Substitutions in a nanobody directed at a bacterial BON domain

The starting design was a nanobody modelled against a bacterial BON domain-containing protein, lying across a helix and a neighbouring strand. All structures and effects on binding here are computed estimates, not measurements. Residues are numbered sequentially along each chain, not by an antibody scheme.

Target: MAVDDKLINVRVDQIFVRRGVDTTKLNYSTAKGSVTITGFLKGRSKTAEPKSNTDMKQIDYMIRKIPNVKGVVWNLQNWRKDGATWKKIMSAKEQFGEGG

Starting nanobody: QVQLQESGGGLVQPGGSLRLSCAASGLTSGYYRMSWYRQAPGKERELVATTISSTNFIQYADSVKGRFTISRDNAKNTVSLQMNSLKPEDTAVYYCNLRLFLDDRNENYWGQGTQVTVSS

Modelled complex:
């Protein structure tokens, strides 16, 4: 039997928690090994927040290594993948609705 | 509907200990993460400790490592937080959180909170 899609979601969550991401702003949906990640990617603290193309590539790589993951689709409000490069598209200020 | 009941808060002197407990009812999946968060007045809520029901995963905030221990009783769907060597900066409302993993979404449930006060 294929690995349960709920277990894939658990493993995705574990990756984000280990990286200090505020997972309350994210949602993970998995269908037959195809993972879709939606929401807003923020750290629980400024130092934990993913900031760079390298950070995003590492997270993406770790998710793709989860057993039975067939693909990953990212639909974030504050990051975009242009080909092989990740770009941040919304400031932390705009996410919080505060000056800063 | 998932419901969470926290208990075990109170007033304690620095260096003392408390044990918090959180019992979950209404679970519709065996895939969930239970966590303790805390929030002091005027501060953002922070993750204190977390554990996942289906794995050996445990994580602590740096500020509590070595002093706090999270444990889980899967038969009762209950997590506990043993808090030793308490400091005034541990003063906060402590919240139990459960993140439920479904195929198409994740759901978050929060307890009402229990006050922990550490003062001399």
């Amino acid at each position: 039997m294929a690995v349960d899609d709920k277990l894939i979601n658990v493993r995705v969550d574990q990756i984000f928690v280990r990286r200090g991401v505020d997972t309350t702003k994210l949602n993970y949906s998995t269908a037959k090994g195809s993972v879709t990640i939606t929401g807003f990617l923020k750290g629980r603290s400024k130092t934990a927040e993913p900031k760079s193309n390298t950070d995003m590539k590492q997270i993406d790589y770790m998710i793709r290594k989860i057993p039975n993951v067939k693909g990953v689709v990212w639909n974030l409000q504050n990051w975009r993948k242009d080909g092989a490069t990740w770009k941040k598209i919304m400031s932390a200020k705009e996410q919080f609705g505060e000056g800063g | 509907q998932v419901q969470l009941q926290e208990s075990g808060g109170g007033l304690v002197q620095p260096g003392g200990s408390l044990r918090l407990s959180c019992a979950a009812s209404g679970l519709t999946s065996g895939y969930y993460r239970m966590s303790w968060y805390r929030q002091a007045p005027g501060k953002e809520r922070e993750l204190v400790a977390t554990t996942i029901s289906s794995t050996n995963f445990i994580q602590y905030a740096d500020s509590v490592k070595g002093r706090f221990t999270i444990s889980r009783d899967n038969a009762k769907n209950t997590v506990s937080l043993q808090m030793n060597s308490l400091k005034p900066e541990d003063t906060a409302v402590y919240y139990c959180n459960l993140r439920l993993f479904l195929d198409d979404r994740n759901e978050n449930y929060w307890g009402q909170g229990t006050q922990v006060t550490v003062s001399s």

Along the target helix, the nanobody's Tyr31 in CDR1 covered Lys6, Leu7 and Val10, while Ile52 and Phe57 in CDR2 continued over Val10, Gln14, Val17 and Arg18. Binder Arg33 and Arg99 both formed salt bridges to target Asp13. In CDR3, Phe101 sat between the helix and target Tyr28, and Asp103 and Asn106 hydrogen-bonded to the strand. Each variant was compared with the parent sequence, meaning the best design up to that point.

I52V/R105I was predicted to impair binding. Binder Ile52 had rested against target Val10 and Gln14, and valine, one carbon shorter, only grazed them. Position 105 in CDR3 stayed peripheral with either side chain. Thinner cover of the helix is a plausible cause, though the substitutions were not separated.

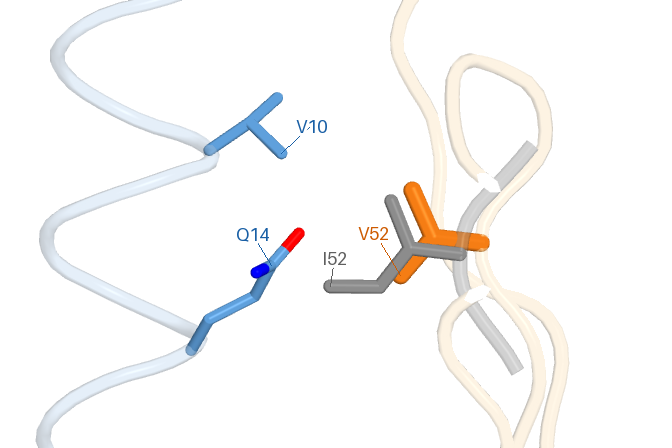
I52V beside target Val10 and Gln14, with the old side chain in gray, the new one in orange and target residues in blue. Each close-up shows one of several predicted models, with close polar atoms joined by dashes; the description keeps to bonds found in a majority of the models.

For R33Y/F57N, predicted affinity was far lower, and the model could not place the nanobody reliably. Tyrosine cannot reproduce the salt bridge from binder Arg33 to target Asp13, and asparagine lacks the broad ring that Phe57 laid over target Gln14, Val17 and Arg18. Either loss could have mattered.

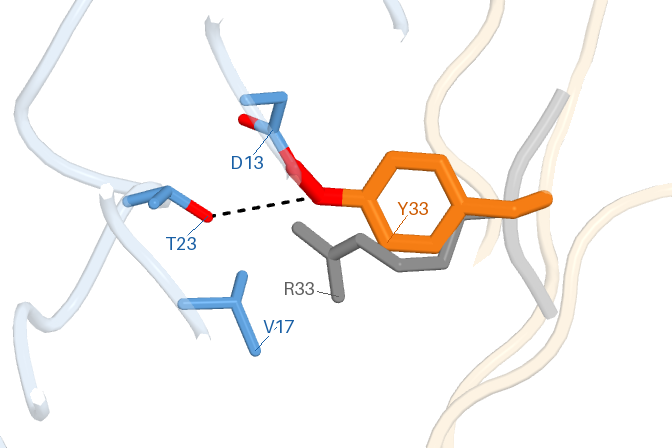
R33Y with target Asp13, Val17 and Thr23.

Y31D/I52R was predicted to weaken binding severely, leaving no dependable binding geometry. Both substitutions put charges where the binder had covered target Val10, and Tyr31 had also shielded target Leu7. Burying charges against this nonpolar patch would presumably be costly.

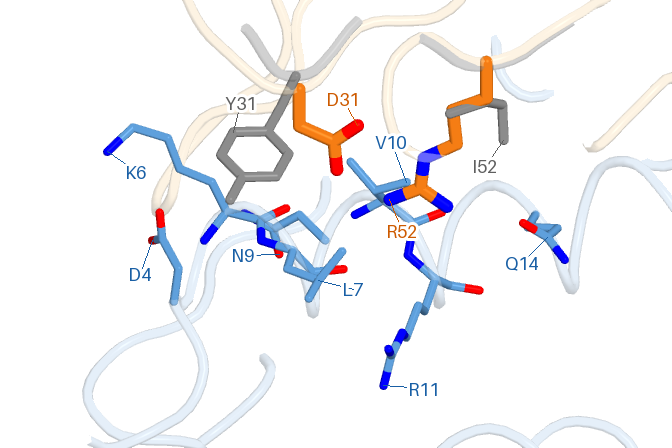
Y31D/I52R superposed on the parent's pose, with target residues including Lys6, Leu7, Val10 and Gln14.

The predicted effect of Q59Y/R105D was negative. In CDR2, Tyr59 kept the glutamine's contact with target Val17 and its hydrogen bond to target Arg44, while Asp105 gained a bond to target Asn27. However, binder Arg33 lost touch with Val17, and Asp103 lost a bond to the target Lys6 backbone. The local gains may not have covered these losses.

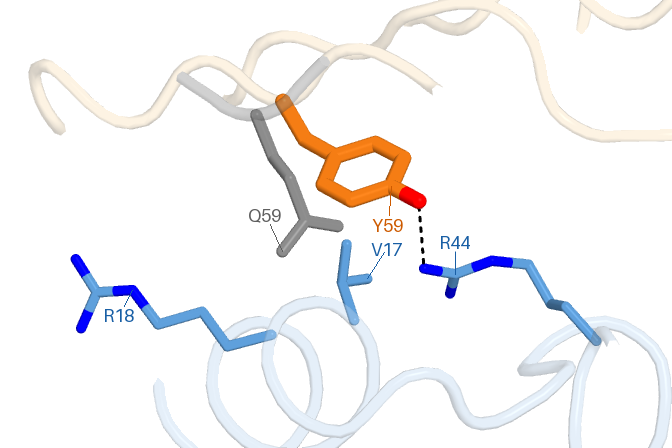
Q59Y with target Val17, Arg18 and Arg44.

Y31K/F57Y/F101K was predicted to diminish binding sharply, and no trustworthy complex emerged. Lysines replaced the binder rings on either side of target Val10, which probably outweighed the hydroxyl added at position 57, although the individual effects are unknown.

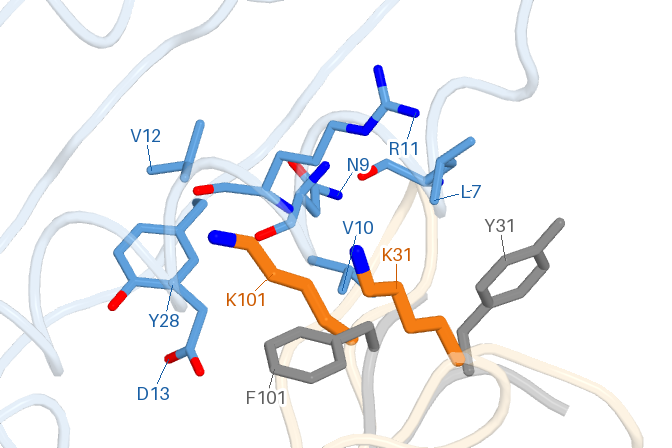
F101K and Y31K superposed on the parent's pose, with target residues including Leu7, Val10, Asp13 and Tyr28.

S29T/S54V was predicted to improve binding and became the parent sequence. In CDR1, Thr29 settled against target Lys6, which serine had only brushed. In CDR2, Val54 reached lightly toward target Leu7 as well as Val10, and neighbouring binder Thr55 gained a hydrogen bond to target Gln14. A little more nonpolar bulk at the rim may have suited the helix.

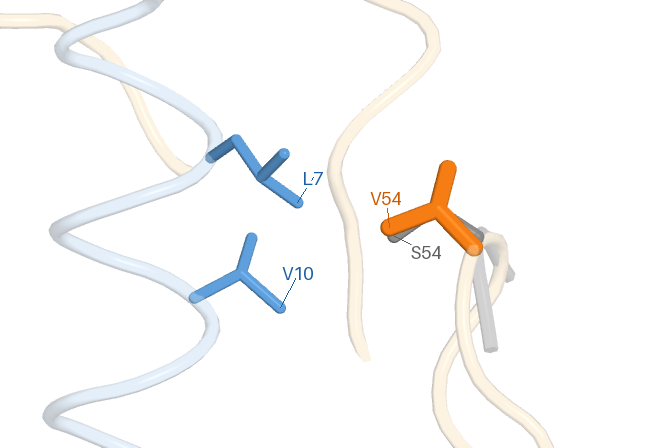
S54V with target Leu7 and Val10.

With F101V alone, predicted affinity was lower. Valine still met target Asn9 and Val10 but no longer reached Asp13 or Tyr28, and binder Thr29 and Asp103 lost contacts with target Lys6. This suggested that the phenyl ring was valuable for spanning helix and strand.

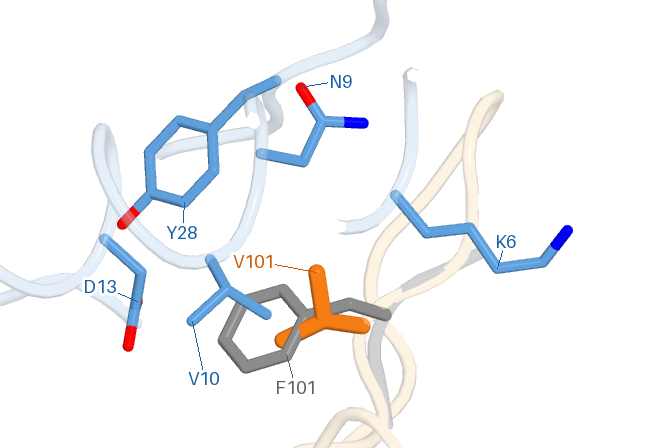
F101V with target Lys6, Asn9, Val10, Asp13 and Tyr28.

I52Q/V54F/R105Q had a strongly negative predicted effect. Gln52 traded nonpolar contact for hydrogen bonds to target Asp13, Gln14 and the Val10 backbone, Phe54 leaned on target Leu7, and Gln105 stayed marginal. Meanwhile, binder Thr55 lost its bond to Gln14, and Phe101 parted from target Tyr28. New hydrogen bonds must repay the cost of shedding water, and these may not have done so.

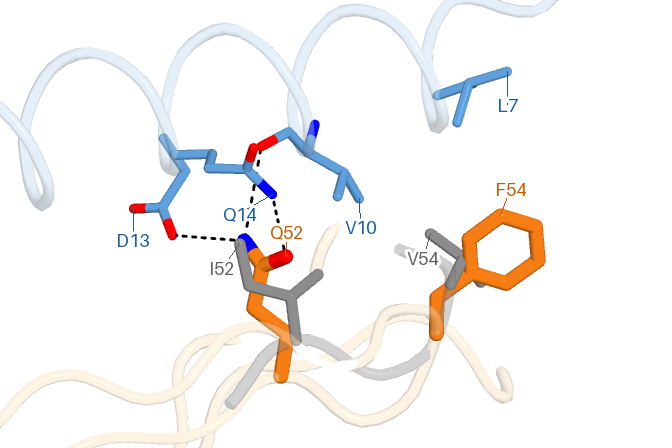
I52Q and V54F with target Leu7, Val10, Asp13 and Gln14.

R105G left predicted binding essentially unchanged and was not kept. The arginine had only skimmed target Asn27 and Tyr28, while glycine made a main-chain hydrogen bond with Tyr28. The side chain appeared dispensable.

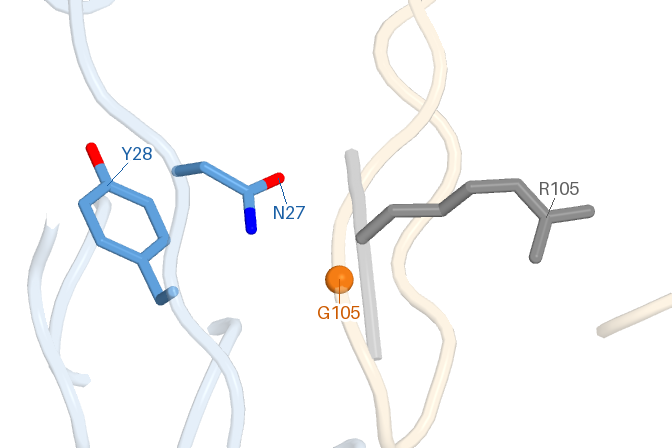
R105G with target Asn27 and Tyr28.

I52V/L102G/N106S was predicted to weaken binding. Val52 retained target Gln14 but lost Val10, and Gly102 lacked the backbone bond that leucine had made to target Asn9. Ser106 kept a backbone bond to target Asn27 but gave up the asparagine's contacts with Tyr28. All three smaller residues held less of the target, so no single cause stood out.

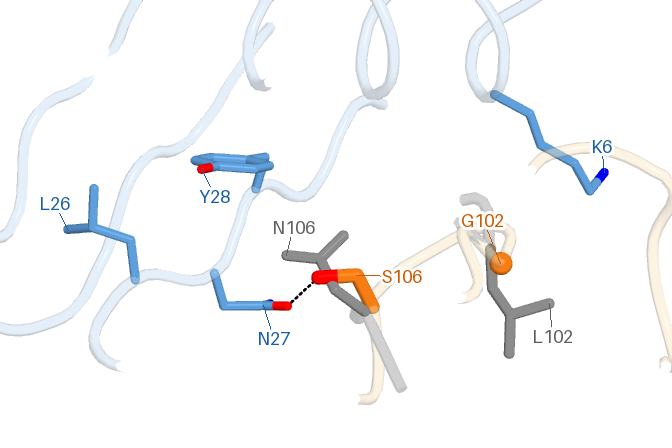
N106S and L102G with target Lys6, Leu26, Asn27 and Tyr28.

Predicted affinity was also lower for F57L/D103Q. Leu57 touched the same helix residues as phenylalanine, though with a smaller surface. Gln103 preserved the backbone bonds to target Asn9 and Thr30 and removed a like-charge approach to target Asp5, but forfeited the salt bridge to target Lys6. The contacts did not reveal which substitution was responsible.

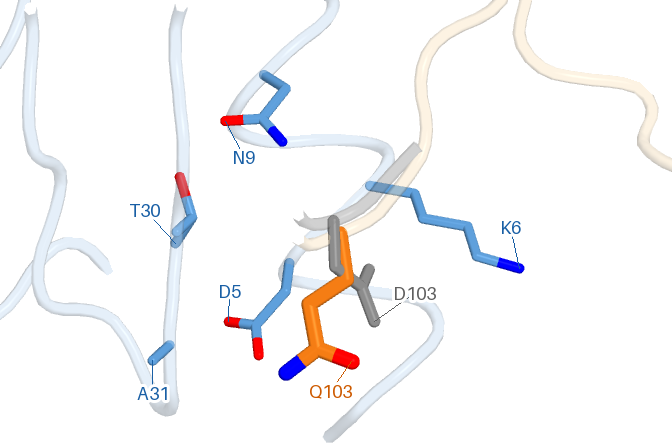
D103Q with target Asp5, Lys6, Asn9 and Thr30.

Y31K/F101Y/L102I was predicted to impair binding greatly. Lys31 formed a salt bridge with target Asp4 but uncovered Leu7 and Val10. Tyr101 hydrogen-bonded to target Asp13 while losing Asn9 and Tyr28, and Ile102 lost the backbone bond to Asn9. Again, new polar contacts seemed a poor exchange for close nonpolar fit.

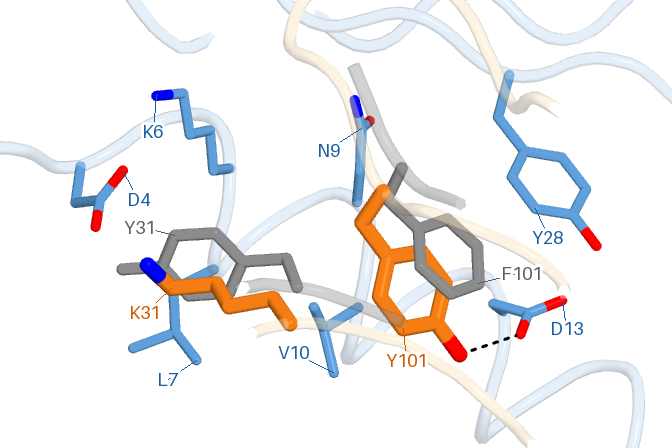
F101Y and Y31K with target residues including Asp4, Leu7, Val10, Asp13 and Tyr28.

N108D was predicted to boost binding and was carried forward. Neither side chain at this CDR3 position made lasting contact with the target. A hydrogen bond to the target Leu26 backbone passed from binder Arg99 to Asn106, but the contacts did not explain the gain.

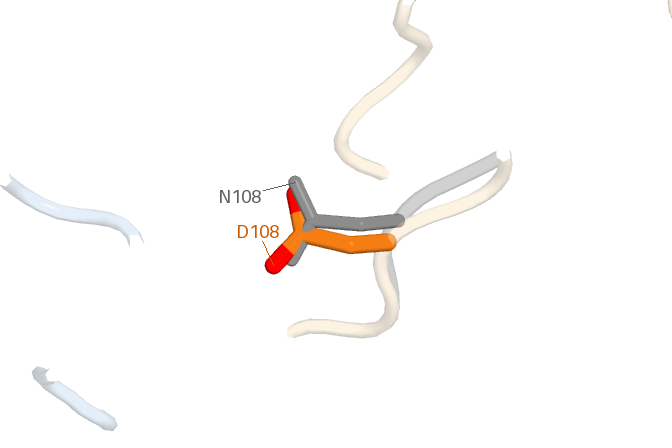
N108D, with no target residue near enough to be drawn.

For R99A/L102M, predicted affinity was much lower, and the nanobody's position became uncertain. Alanine removed the side chain that paired with target Asp13 and hydrogen-bonded to target Tyr28 and the Thr23 backbone. That seems the likelier cause, since binder position 102 had bonded through its main chain, but methionine was not tried alone.

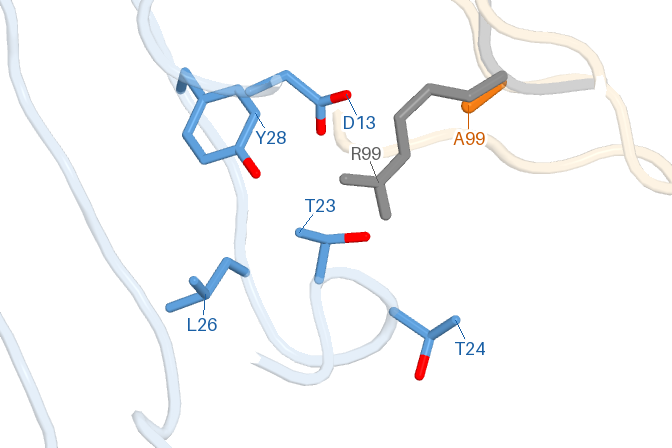
R99A superposed on the parent's pose, with target Asp13, Thr23, Leu26 and Tyr28.

L102Y/D103S/N106T was predicted to strengthen binding and became the parent sequence. Tyr102 and Ser103 kept the backbone bonds to target Asn9, and Ser103 the one to target Thr30. Serine gave up the salt bridge to target Lys6 but avoided the like charge of Asp5. Thr106 stayed against target Tyr28 and added a hydrogen bond to Asn27, while binder Arg105 gained a main-chain bond with Tyr28 and Arg99 recovered its bond to target Leu26. The loop may have fitted the strand better, though no substitution could be credited alone.

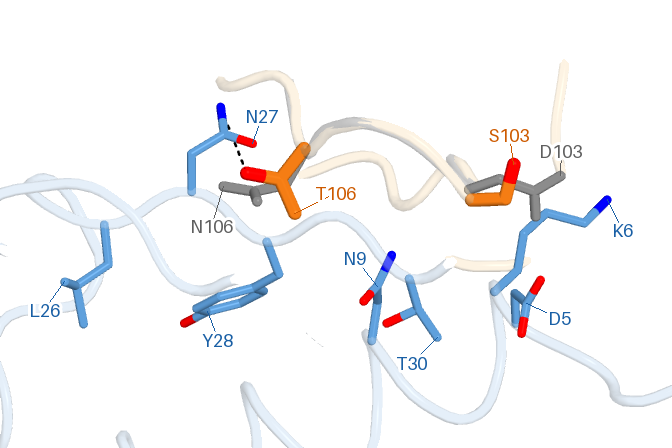
D103S and N106T with target residues including Asp5, Lys6, Asn9, Asn27, Tyr28 and Thr30.

R33L/D104E/R105L was predicted to diminish binding drastically, with no reliable placement on the target. Binder Asp104 had been peripheral, and Arg105 had bonded through its backbone. Suspicion therefore fell on Leu33, which could neither pair with target Asp13 nor hydrogen-bond to target Thr23, although it was not isolated.

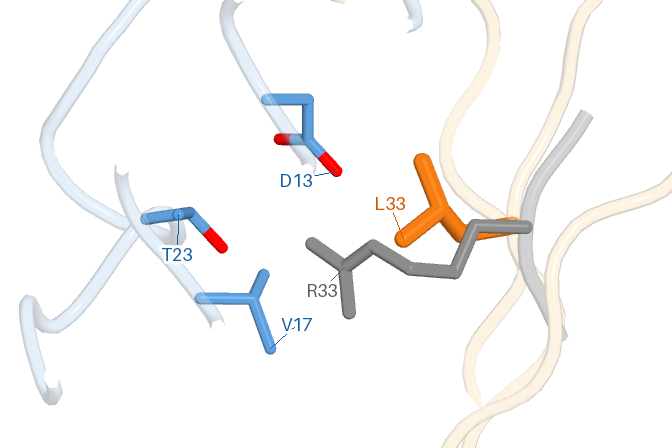
R33L superposed on the parent's pose, with target Asp13, Val17 and Thr23.

The best design carried S29T/S54V/L102Y/D103S/N106T/N108D. Its interface was modelled with confidence, and its predicted binding was far stronger than that of the starting nanobody.

Final nanobody: QVQLQESGGGLVQPGGSLRLSCAASGLTTGYYRMSWYRQAPGKERELVATTISVTNFIQYADSVKGRFTISRDNAKNTVSLQMNSLKPEDTAVYYCNLRLFYSDRTEDYWGQGTQVTVSS

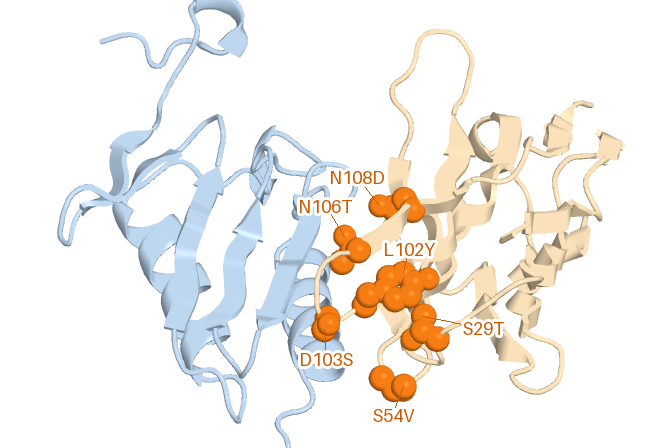
The final complex, with the target in pale blue, the nanobody in pale orange and side chains that differ from the start as orange spheres.

Against this target, the predictions favored arginines at binder positions 33 and 99 to meet target Asp13, and sizeable, largely nonpolar side chains along the helix: Tyr31, Ile52, Phe57 and Phe101, the last also reaching target Tyr28. Among these, only Phe101 was changed alone, so the case for the others rests on combined substitutions.

They also favored a CDR3 whose backbone bonded to target Asn9, Asn27, Tyr28 and Thr30, with tyrosine at 102 and small hydroxyl-bearing residues at 103 and 106 as the best combination tried. Threonine at 29 with valine at 54 suited the rim, aspartate at 108 helped for unclear reasons, and the side chain at 105 seemed optional. The predictions argued against removing either arginine facing Asp13, shrinking Phe101, or putting charged or polar groups over target Leu7 and Val10, even when that offered a new hydrogen bond or salt bridge.